# Nanobody design against a Schistosoma haematobium protein-tyrosine-phosphatase

The target is a protein-tyrosine-phosphatase from Schistosoma haematobium, possibly one domain of it: MDEIIPGLWLGPMPFAENISVLKRNGIMSILTLDILPLDCNVFKGFNMKFLYLRDEPSQDLLEILEDALSFIDESIKNNSNILVHCAMGVSRSASVVIAYLMRRNHLSYEEAYNIVSTKRSIL

The starting nanobody, numbered sequentially rather than by an antibody scheme: QVQLVESGGGLVQAGGSLRLSCAASGITFDDYLMAWYRQDPGKQRALVARILFDFFIDYDDSVKGRFTISRDNAKNTVHLQMNSLKPEDTAVYYCNAKSLFKSVQYWGQGTQVTVSS

Predicted structure:
């Protein structure tokens, strides 16, 4: 997992053995963009948000995006480092992080993409 | 003012191909989720394909493997490559742009696609 900007991390789905690494990096919040949530008993004590996201045209992608950006913003404002992840490759979680950088920092898509891709391959 | 202008529709025989294009003006194109919808008589518009940025793409199951959505951010255009066309693909096709950051969307005027057997 990689820190994209201070407090905002992008990476793969975490497992129980990753909990010590998450805590060592100050990560107290986890955003899951997947078909299944993380086990809340395994990740007890984390501030977790699950957003169901699949290749389904019926999903309101913009509503999902708004919910994701709000959770990231709230976590950072509350001094909680946050991991954003998905199990279906990196591109969905990376799209959320790119959109967050564009909205918060008023960056163009190209600028936000370059920040993310410098830290982590997303294609 | 914002405009979405579709082109590339028309009459084609079954098994043929068409390439739809949508030229966008008056928006910051990269800030928009771009999509193609279709409308059958008496029905609501239905999503055919959508593309976020250059890589987050969804297709309706009925067109997977036959249609390809793409966008050219330098030219402010979105395209729908329609291959292996069937008579049931006959509809009016609409370009749609939804803002990532504002509660606003725009529609083109539509382009007719007619697939003869």
């Amino acid at each position: 997992m990689d820190e994209i900007i201070p407090g905002l991390w992008l990476g793969p789905m975490p497992f129980a053995e990753n909990i010590s690494v998450l805590k060592r990096n100050g990560i107290m919040s986890i955003l899951t963009l997947d078909i299944l949530p993380l086990d809340c008993n395994v990740f007890k004590g984390f501030n977790m948000k699950f957003l169901y996201l699949r290749d389904e045209p019926s999903q309101d992608l913009l509503e999902i995006l708004e919910d994701a950006l709000s959770f990231i913003d709230e976590s950072i404002k509350n001094n909680s480092n946050i991991l954003v992840h998905c199990a279906m490759g990196v591109s969905r979680s990376a799209s959320v992080v790119i959109a967050y950088l564009m909205r918060r920092n008023h960056l163009s898509y190209e600028e936000a993409y370059n920040i993310v891709s410098t830290k982590r391959s997303i294609l | 003012q914002v405009q979405l202008v579709e082109s590339g529709g028309g009459l084609v025989q079954a098994g043929g191909s068409l390439r739809l294009s949508c030229a966008a003006s008056g928006i910051t194109f990269d800030d928009y989720l771009m999509a193609w919808y279709r409308q059958d008589p008496g029905k609501q518009r239905a999503l055919v394909a959508r593309i976020l940025f250059d890589f987050f793409i969804d297709y309706d199951d009925s067109v997977k493997g036959r249609f390809t959505i793409s966008r050219d951010n330098a030219k402010n255009t979105v395209h729908l490559q329609m291959n292996s066309l069937k008579p049931e693909d006959t509809a009016v096709y609409y370009c749609n742009a939804k803002s990532l950051f504002k509660s606003v969307q725009y529609w083109g005027q539509g382009t007719q696609v007619t697939v003869s057997s």

All structures and effects here are computed, with each design scored at its predicted interface rather than measured.

## The contacts around target Leu61 and Leu62

Problem: What happens when the binder's Leu33, in CDR1, changes to Asn?

Solution: The predicted effect is strongly negative, so the starting design remains the reference, the best design so far. Leu33 rests against the target's helical Leu61 and Leu62, whereas the Asn candidate has no reliable pose. A polar amide probably makes a poor partner for these greasy side chains.

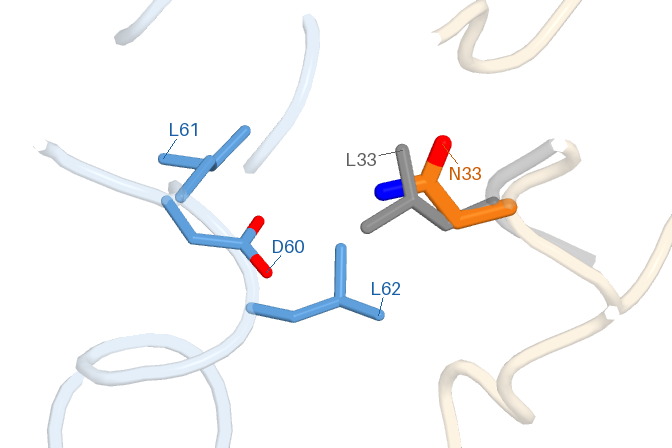
Leu33 to Asn near target Asp60, Leu61 and Leu62, with the old side chain gray, the new one orange and target residues blue. The close-ups each come from a single predicted structure, whose polar contacts are dashed; only those that persist from model to model count as bonds in the text.

Problem: How does the binder fare with Leu33 to Gln and, in CDR2, Phe53 to Leu?

Solution: It is far inferior by the score, and its placement is uncertain. Gln again offers an amide to the target's leucines. Leu also has less surface than Phe53, whose ring lies against target Ser95, Ile98, Ala99, Met102 and Tyr109. Either change could be responsible.

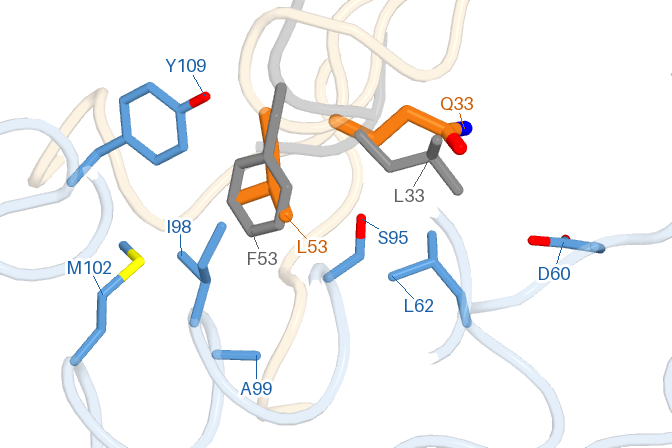
Leu33 to Gln and Phe53 to Leu, with target Leu62, Ile98, Met102 and Tyr109.

Problem: What follows from Phe53 to Gly, Asp54 to Gly and Phe56 to Leu, all in CDR2?

Solution: The trio is predicted to impair binding severely. In the reference, Phe56 packs against target Leu53, Leu61 and Arg92, while Asp54 only grazes target Tyr109. No dependable pose emerges, plausibly because both rings are gone and adjacent glycines loosen the loop.

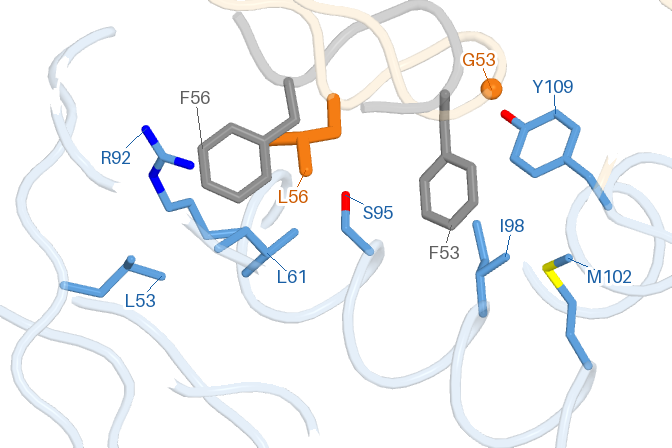
Phe53 to Gly and Phe56 to Leu, with target Leu61, Arg92, Ile98 and Met102.

## CDR3 and the base of CDR2

Problem: What does Ser103 to Arg do in the binder's CDR3?

Solution: The predicted effect is positive, and this candidate becomes the reference. Neither side chain touches the target consistently, so the contacts do not explain the gain.

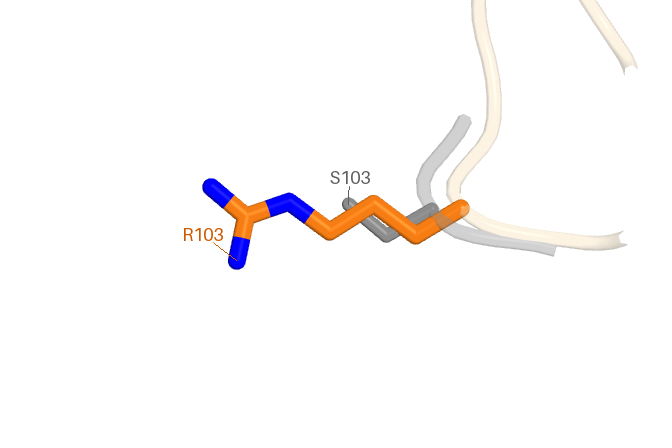
Ser103 to Arg, with no target residue close enough to be drawn.

Problem: How do the CDR3 mutations Lys98 to Arg and Ser99 to Ala compare with that reference?

Solution: They are predicted to improve binding, and both are kept. Arg98 preserves the lysine's packing against target Leu62 and adds a salt bridge to target Asp60. Position 99 merely brushes target Leu62 in either form. Elsewhere, binder Leu52 gains contact with target Leu61, and binder Phe101 with target Ala99. The salt bridge is an appealing explanation, but neither mutation is tested alone.

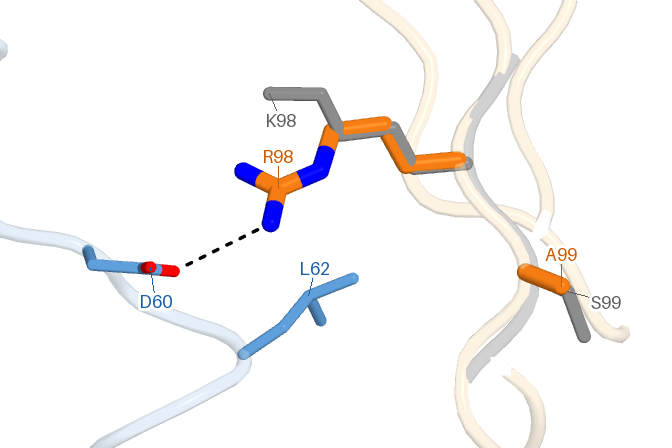
Lys98 to Arg and Ser99 to Ala, with target Asp60 and Leu62.

Problem: What if the binder takes Arg50 to Gly in CDR2, along with Arg98 to Lys and Arg103 to Ser?

Solution: The score rates this far inferior, and the reference stands. Arg50 hydrogen-bonds to the backbone of target Glu56 and Gln59 and packs against Pro57 and Leu61, none of which a glycine side chain can do. The arginine bridging to target Asp60 also goes, as does Arg103, which now skims target Glu66. Without a credible pose, the cause remains open.

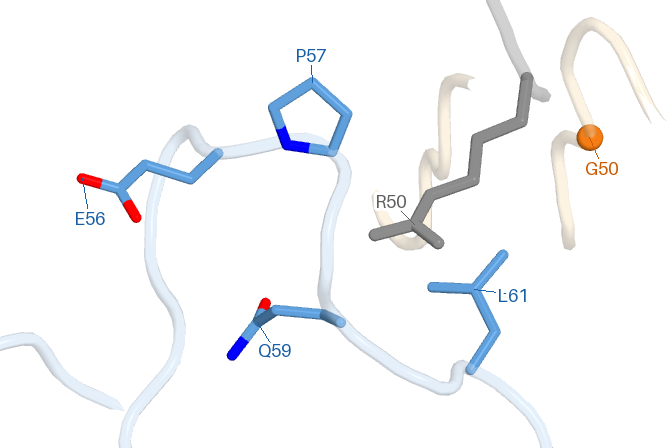
Arg50 to Gly, with target Glu56, Pro57, Gln59 and Leu61.

Problem: And what if Arg50 to Gly and Arg98 to Lys come with Leu100 to Ile in CDR3?

Solution: This combination is superior by the score and becomes the reference. Gly50 just touches target Ser58, and Lys98 hydrogen-bonds to target Gln59 in place of the Asp60 bridge. Ile100, like Leu, only grazes target Leu62 and Leu65. Binder Leu33 shifts from target Leu61 to Ser58 and Gln59, framework Leu47 moves from target Pro57 to Glu56, and binder Leu52 loosens from target Leu61.

Removing the bulky Arg50 may let the interface settle differently. The contrast with the previous candidate could come from retaining Arg103, introducing Ile100, or both.

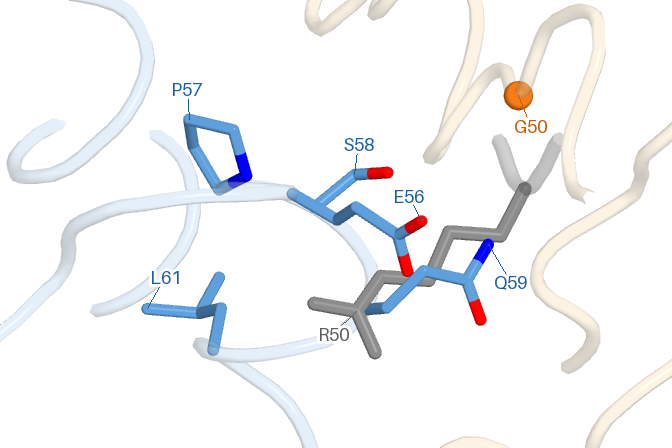
Arg50 to Gly, with target Glu56, Pro57, Ser58, Gln59 and Leu61.

## The aromatic contacts and their neighbors

Problem: What comes of Gly50 to Tyr, Leu52 to Gly and Phe101 to Tyr in the binder?

Solution: A large negative effect is predicted, with no trustworthy pose. Phe101, in CDR3, sits against target Leu65, Ala99, Met102 and Arg103, where an added hydroxyl may be hard to accommodate. Tyr50 could crowd target Ser58, and Gly52 gives up light contact with target Leu61, Leu62 and Ser95.

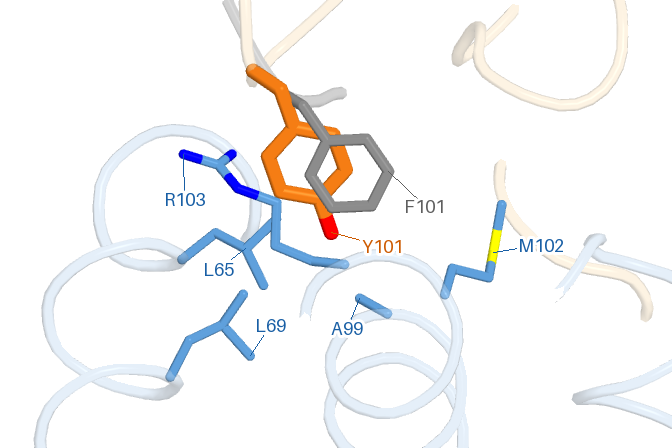
Phe101 to Tyr, laid onto the earlier design's pose, with target Leu65, Ala99, Met102 and Arg103.

Problem: How does Phe55 to Trp, in CDR2, perform on its own?

Solution: It is predicted to impair binding greatly. Phe55 nestles among target Ser91, Ala94, Ser95, Ile98, Tyr113 and Leu123, but Trp keeps only Ser91. Binder Phe101 also loses target Leu65. The larger ring apparently cannot sit where the phenyl ring does.

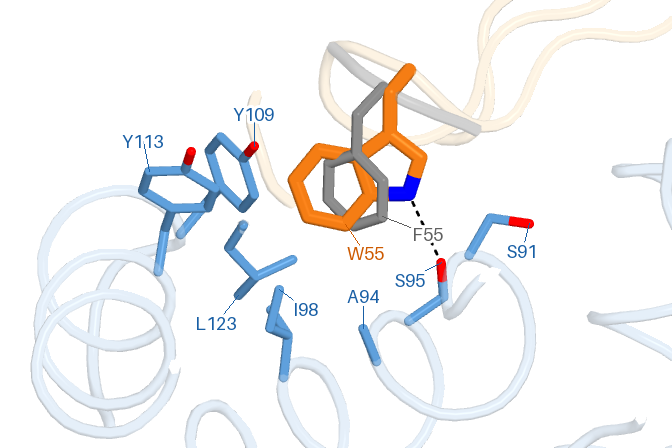
Phe55 to Trp, with target Ser91, Ala94, Ile98, Tyr113 and Leu123.

Problem: What is the effect of Asp30 to Thr in CDR1, together with Asp54 to Tyr and Ile100 to Thr?

Solution: By the score the candidate is much inferior, and its pose is unresolved. Both binder aspartates lie against target Tyr109, with Asp54 now hydrogen-bonded to it. Replacing them may disturb this polar contact, while Thr100 brings a hydroxyl near target Leu62 and Leu65.

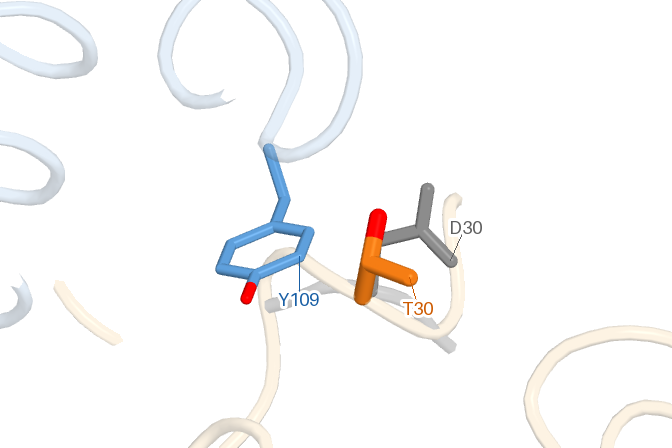
Asp30 to Thr, with target Tyr109.

Problem: What happens with Leu33 to Met, Ala99 to Leu and Phe101 to Trp in the binder?

Solution: The predicted effect is sharply negative. Leu33 fits against target Ser58, Gln59 and Leu62, Ala99 brushes that same leucine, and Phe101 covers the patch by target Met102. Each replacement is longer or bulkier, so crowding is plausible, though the pose is too uncertain to show it.

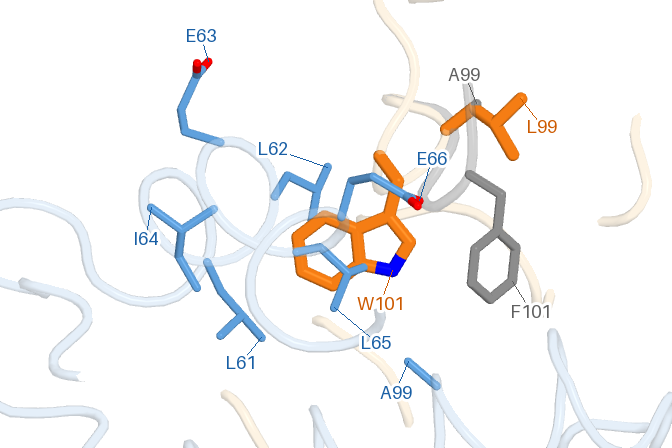
Ala99 to Leu and Phe101 to Trp, laid onto the earlier design's pose, with target Leu61, Leu62, Leu65 and Ala99.

Problem: How do Asp31 to Thr, in CDR1, and Phe55 to Met fare together?

Solution: The pair is predicted to impair binding markedly. Position 31 scarcely touches target Met102 before or after, but Met55, like Trp, retains only target Ser91. Binder Asp30 gains a hydrogen bond to the backbone of target Tyr109, and Leu52 and Ile100 pack against target Leu61 and Leu62, respectively. Meanwhile, binder Leu47, Phe56 and Phe101 lose target Glu56, Pro57 and Leu65, respectively. Both replacements of Phe55 suggest that its shape matters more than hydrophobicity alone.

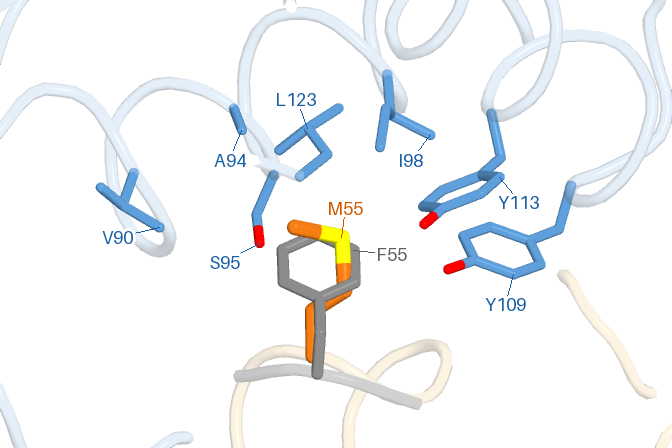
Phe55 to Met, with target Ala94, Ile98, Tyr113 and Leu123.

## The CDR2 loop and the CDR3 rim

Problem: What results from Asp54 to Glu, Phe56 to His and Lys98 to Arg in the binder?

Solution: The predicted effect is positive, and all three enter the reference. Glu54 preserves the hydrogen bond and packing with target Tyr109. His56 still packs against target Ser58, Ser91 and Arg92, but trades the contacts of Phe with Pro57 and Leu61 for hydrogen bonds to Ser95 and the Asp55 backbone. A polar ring seems suited to these surroundings.

Arg98 keeps the hydrogen bond to target Gln59 and adds packing there and on Leu62. Framework Lys64 gains a salt bridge to target Glu56 as binder Leu47 leaves it. Binder Leu52 and Ile100 settle against target Leu61 and Leu62, respectively, while Phe55 loses target Leu123. The credit belongs to the combination.

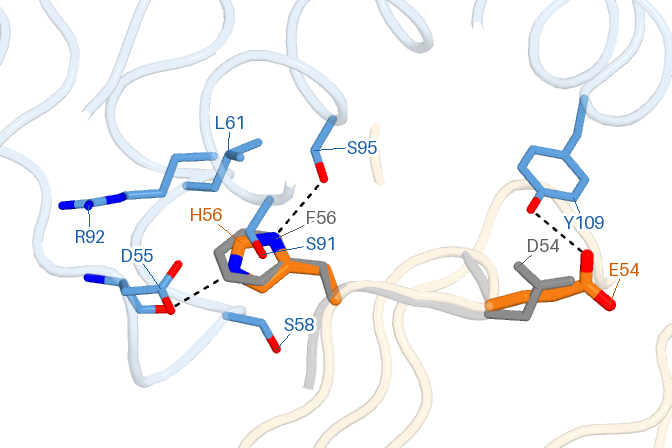
Asp54 to Glu and Phe56 to His, with target Asp55, Ser91, Arg92, Ser95 and Tyr109.

Problem: What does the binder's His56 to Ile do by itself?

Solution: The result is far inferior by the score, with no convincing pose. Ile cannot make the side-chain hydrogen bonds available to His near target Asp55 and Ser95. Since Phe also works here in the models, losing the flat ring probably matters too.

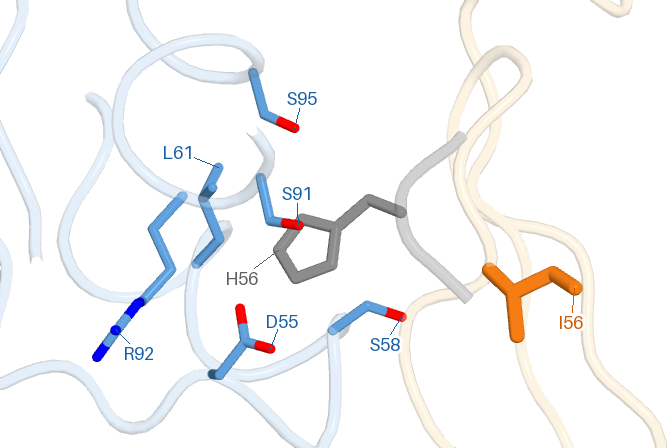
His56 to Ile, laid onto the earlier design's pose, with target Asp55, Ser58, Arg92 and Ser95.

Problem: How does the binder respond to Leu52 to Ile and Ile100 to Asp?

Solution: These mutations are predicted to impair binding heavily, leaving its placement unclear. The original residues pack against target Leu61 and Leu62, respectively. Ile52 branches closer to the backbone, and Asp100 would put a negative charge beside target Leu62 and Glu63. Either could be costly.

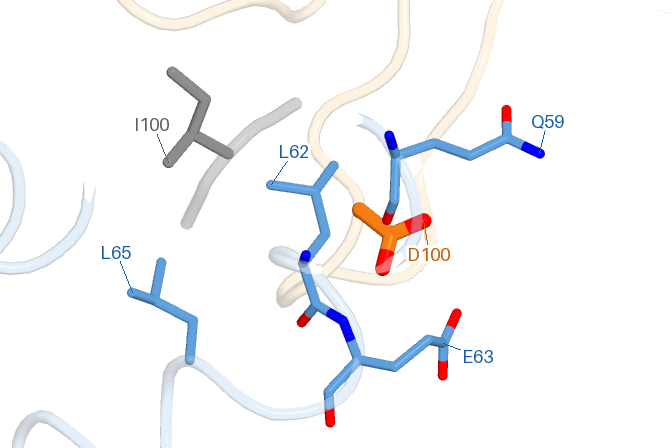
Ile100 to Asp, laid onto the earlier design's pose, with target Leu62, Glu63 and Leu65.

Problem: What follows from Phe53 to Trp, Phe55 to Tyr and Ala99 to Leu in the binder?

Solution: The predicted effect is strongly negative, and no pose is well supported. Both phenylalanines lie against target Ser95 and Ile98, where larger rings may not fit. Leu99 also adds bulk near target Leu62, so the loss cannot be assigned to one mutation.

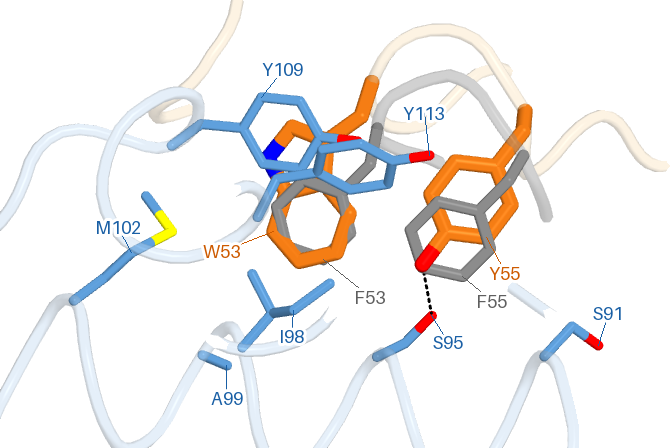
Phe53 to Trp and Phe55 to Tyr, with target Ser95, Ile98, Met102, Tyr109 and Tyr113.

## The resulting interface

The best design carries Arg50 to Gly, Asp54 to Glu, Phe56 to His, Lys98 to Arg, Ser99 to Ala, Leu100 to Ile and Ser103 to Arg. It is far superior to the start by the score, with a confidently predicted interface.

Its sequence is: QVQLVESGGGLVQAGGSLRLSCAASGITFDDYLMAWYRQDPGKQRALVAGILFEFHIDYDDSVKGRFTISRDNAKNTVHLQMNSLKPEDTAVYYCNARAIFKRVQYWGQGTQVTVSS

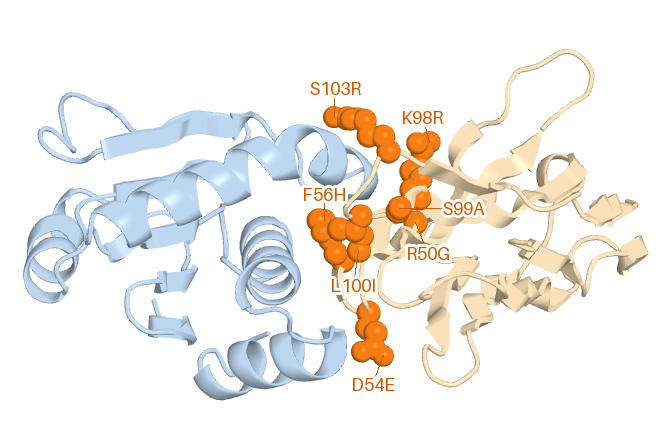
The whole final complex, with the target pale blue, the binder pale orange and side chains that differ from the start as orange spheres.

The predictions favor a hydrophobic core of closely fitted side chains. Binder Phe53, Phe55 and Phe101 cover the target's helical surface around Ile98, Met102, Tyr113 and Leu65, with the clearest evidence for Phe55. Binder Leu33, Leu52 and Ile100 cover target Leu61 and Leu62.

Around that core, the models favor matched polar partners. Binder His56 bonds to target Asp55 and Ser95, Glu54 to target Tyr109, Asp58 to target Ser58, and Arg98 and framework Tyr37 to target Gln59. Binder Lys64 and Arg103 form salt bridges with target Glu56 and Glu63, respectively.

The predictions argue most directly against Asn at binder position 33, Trp at 55 and Ile at 56. Less certainly, because those mutations come in groups, they discourage resizing the other core rings, adding bulk at 50 or 99, and placing polar side chains at 100.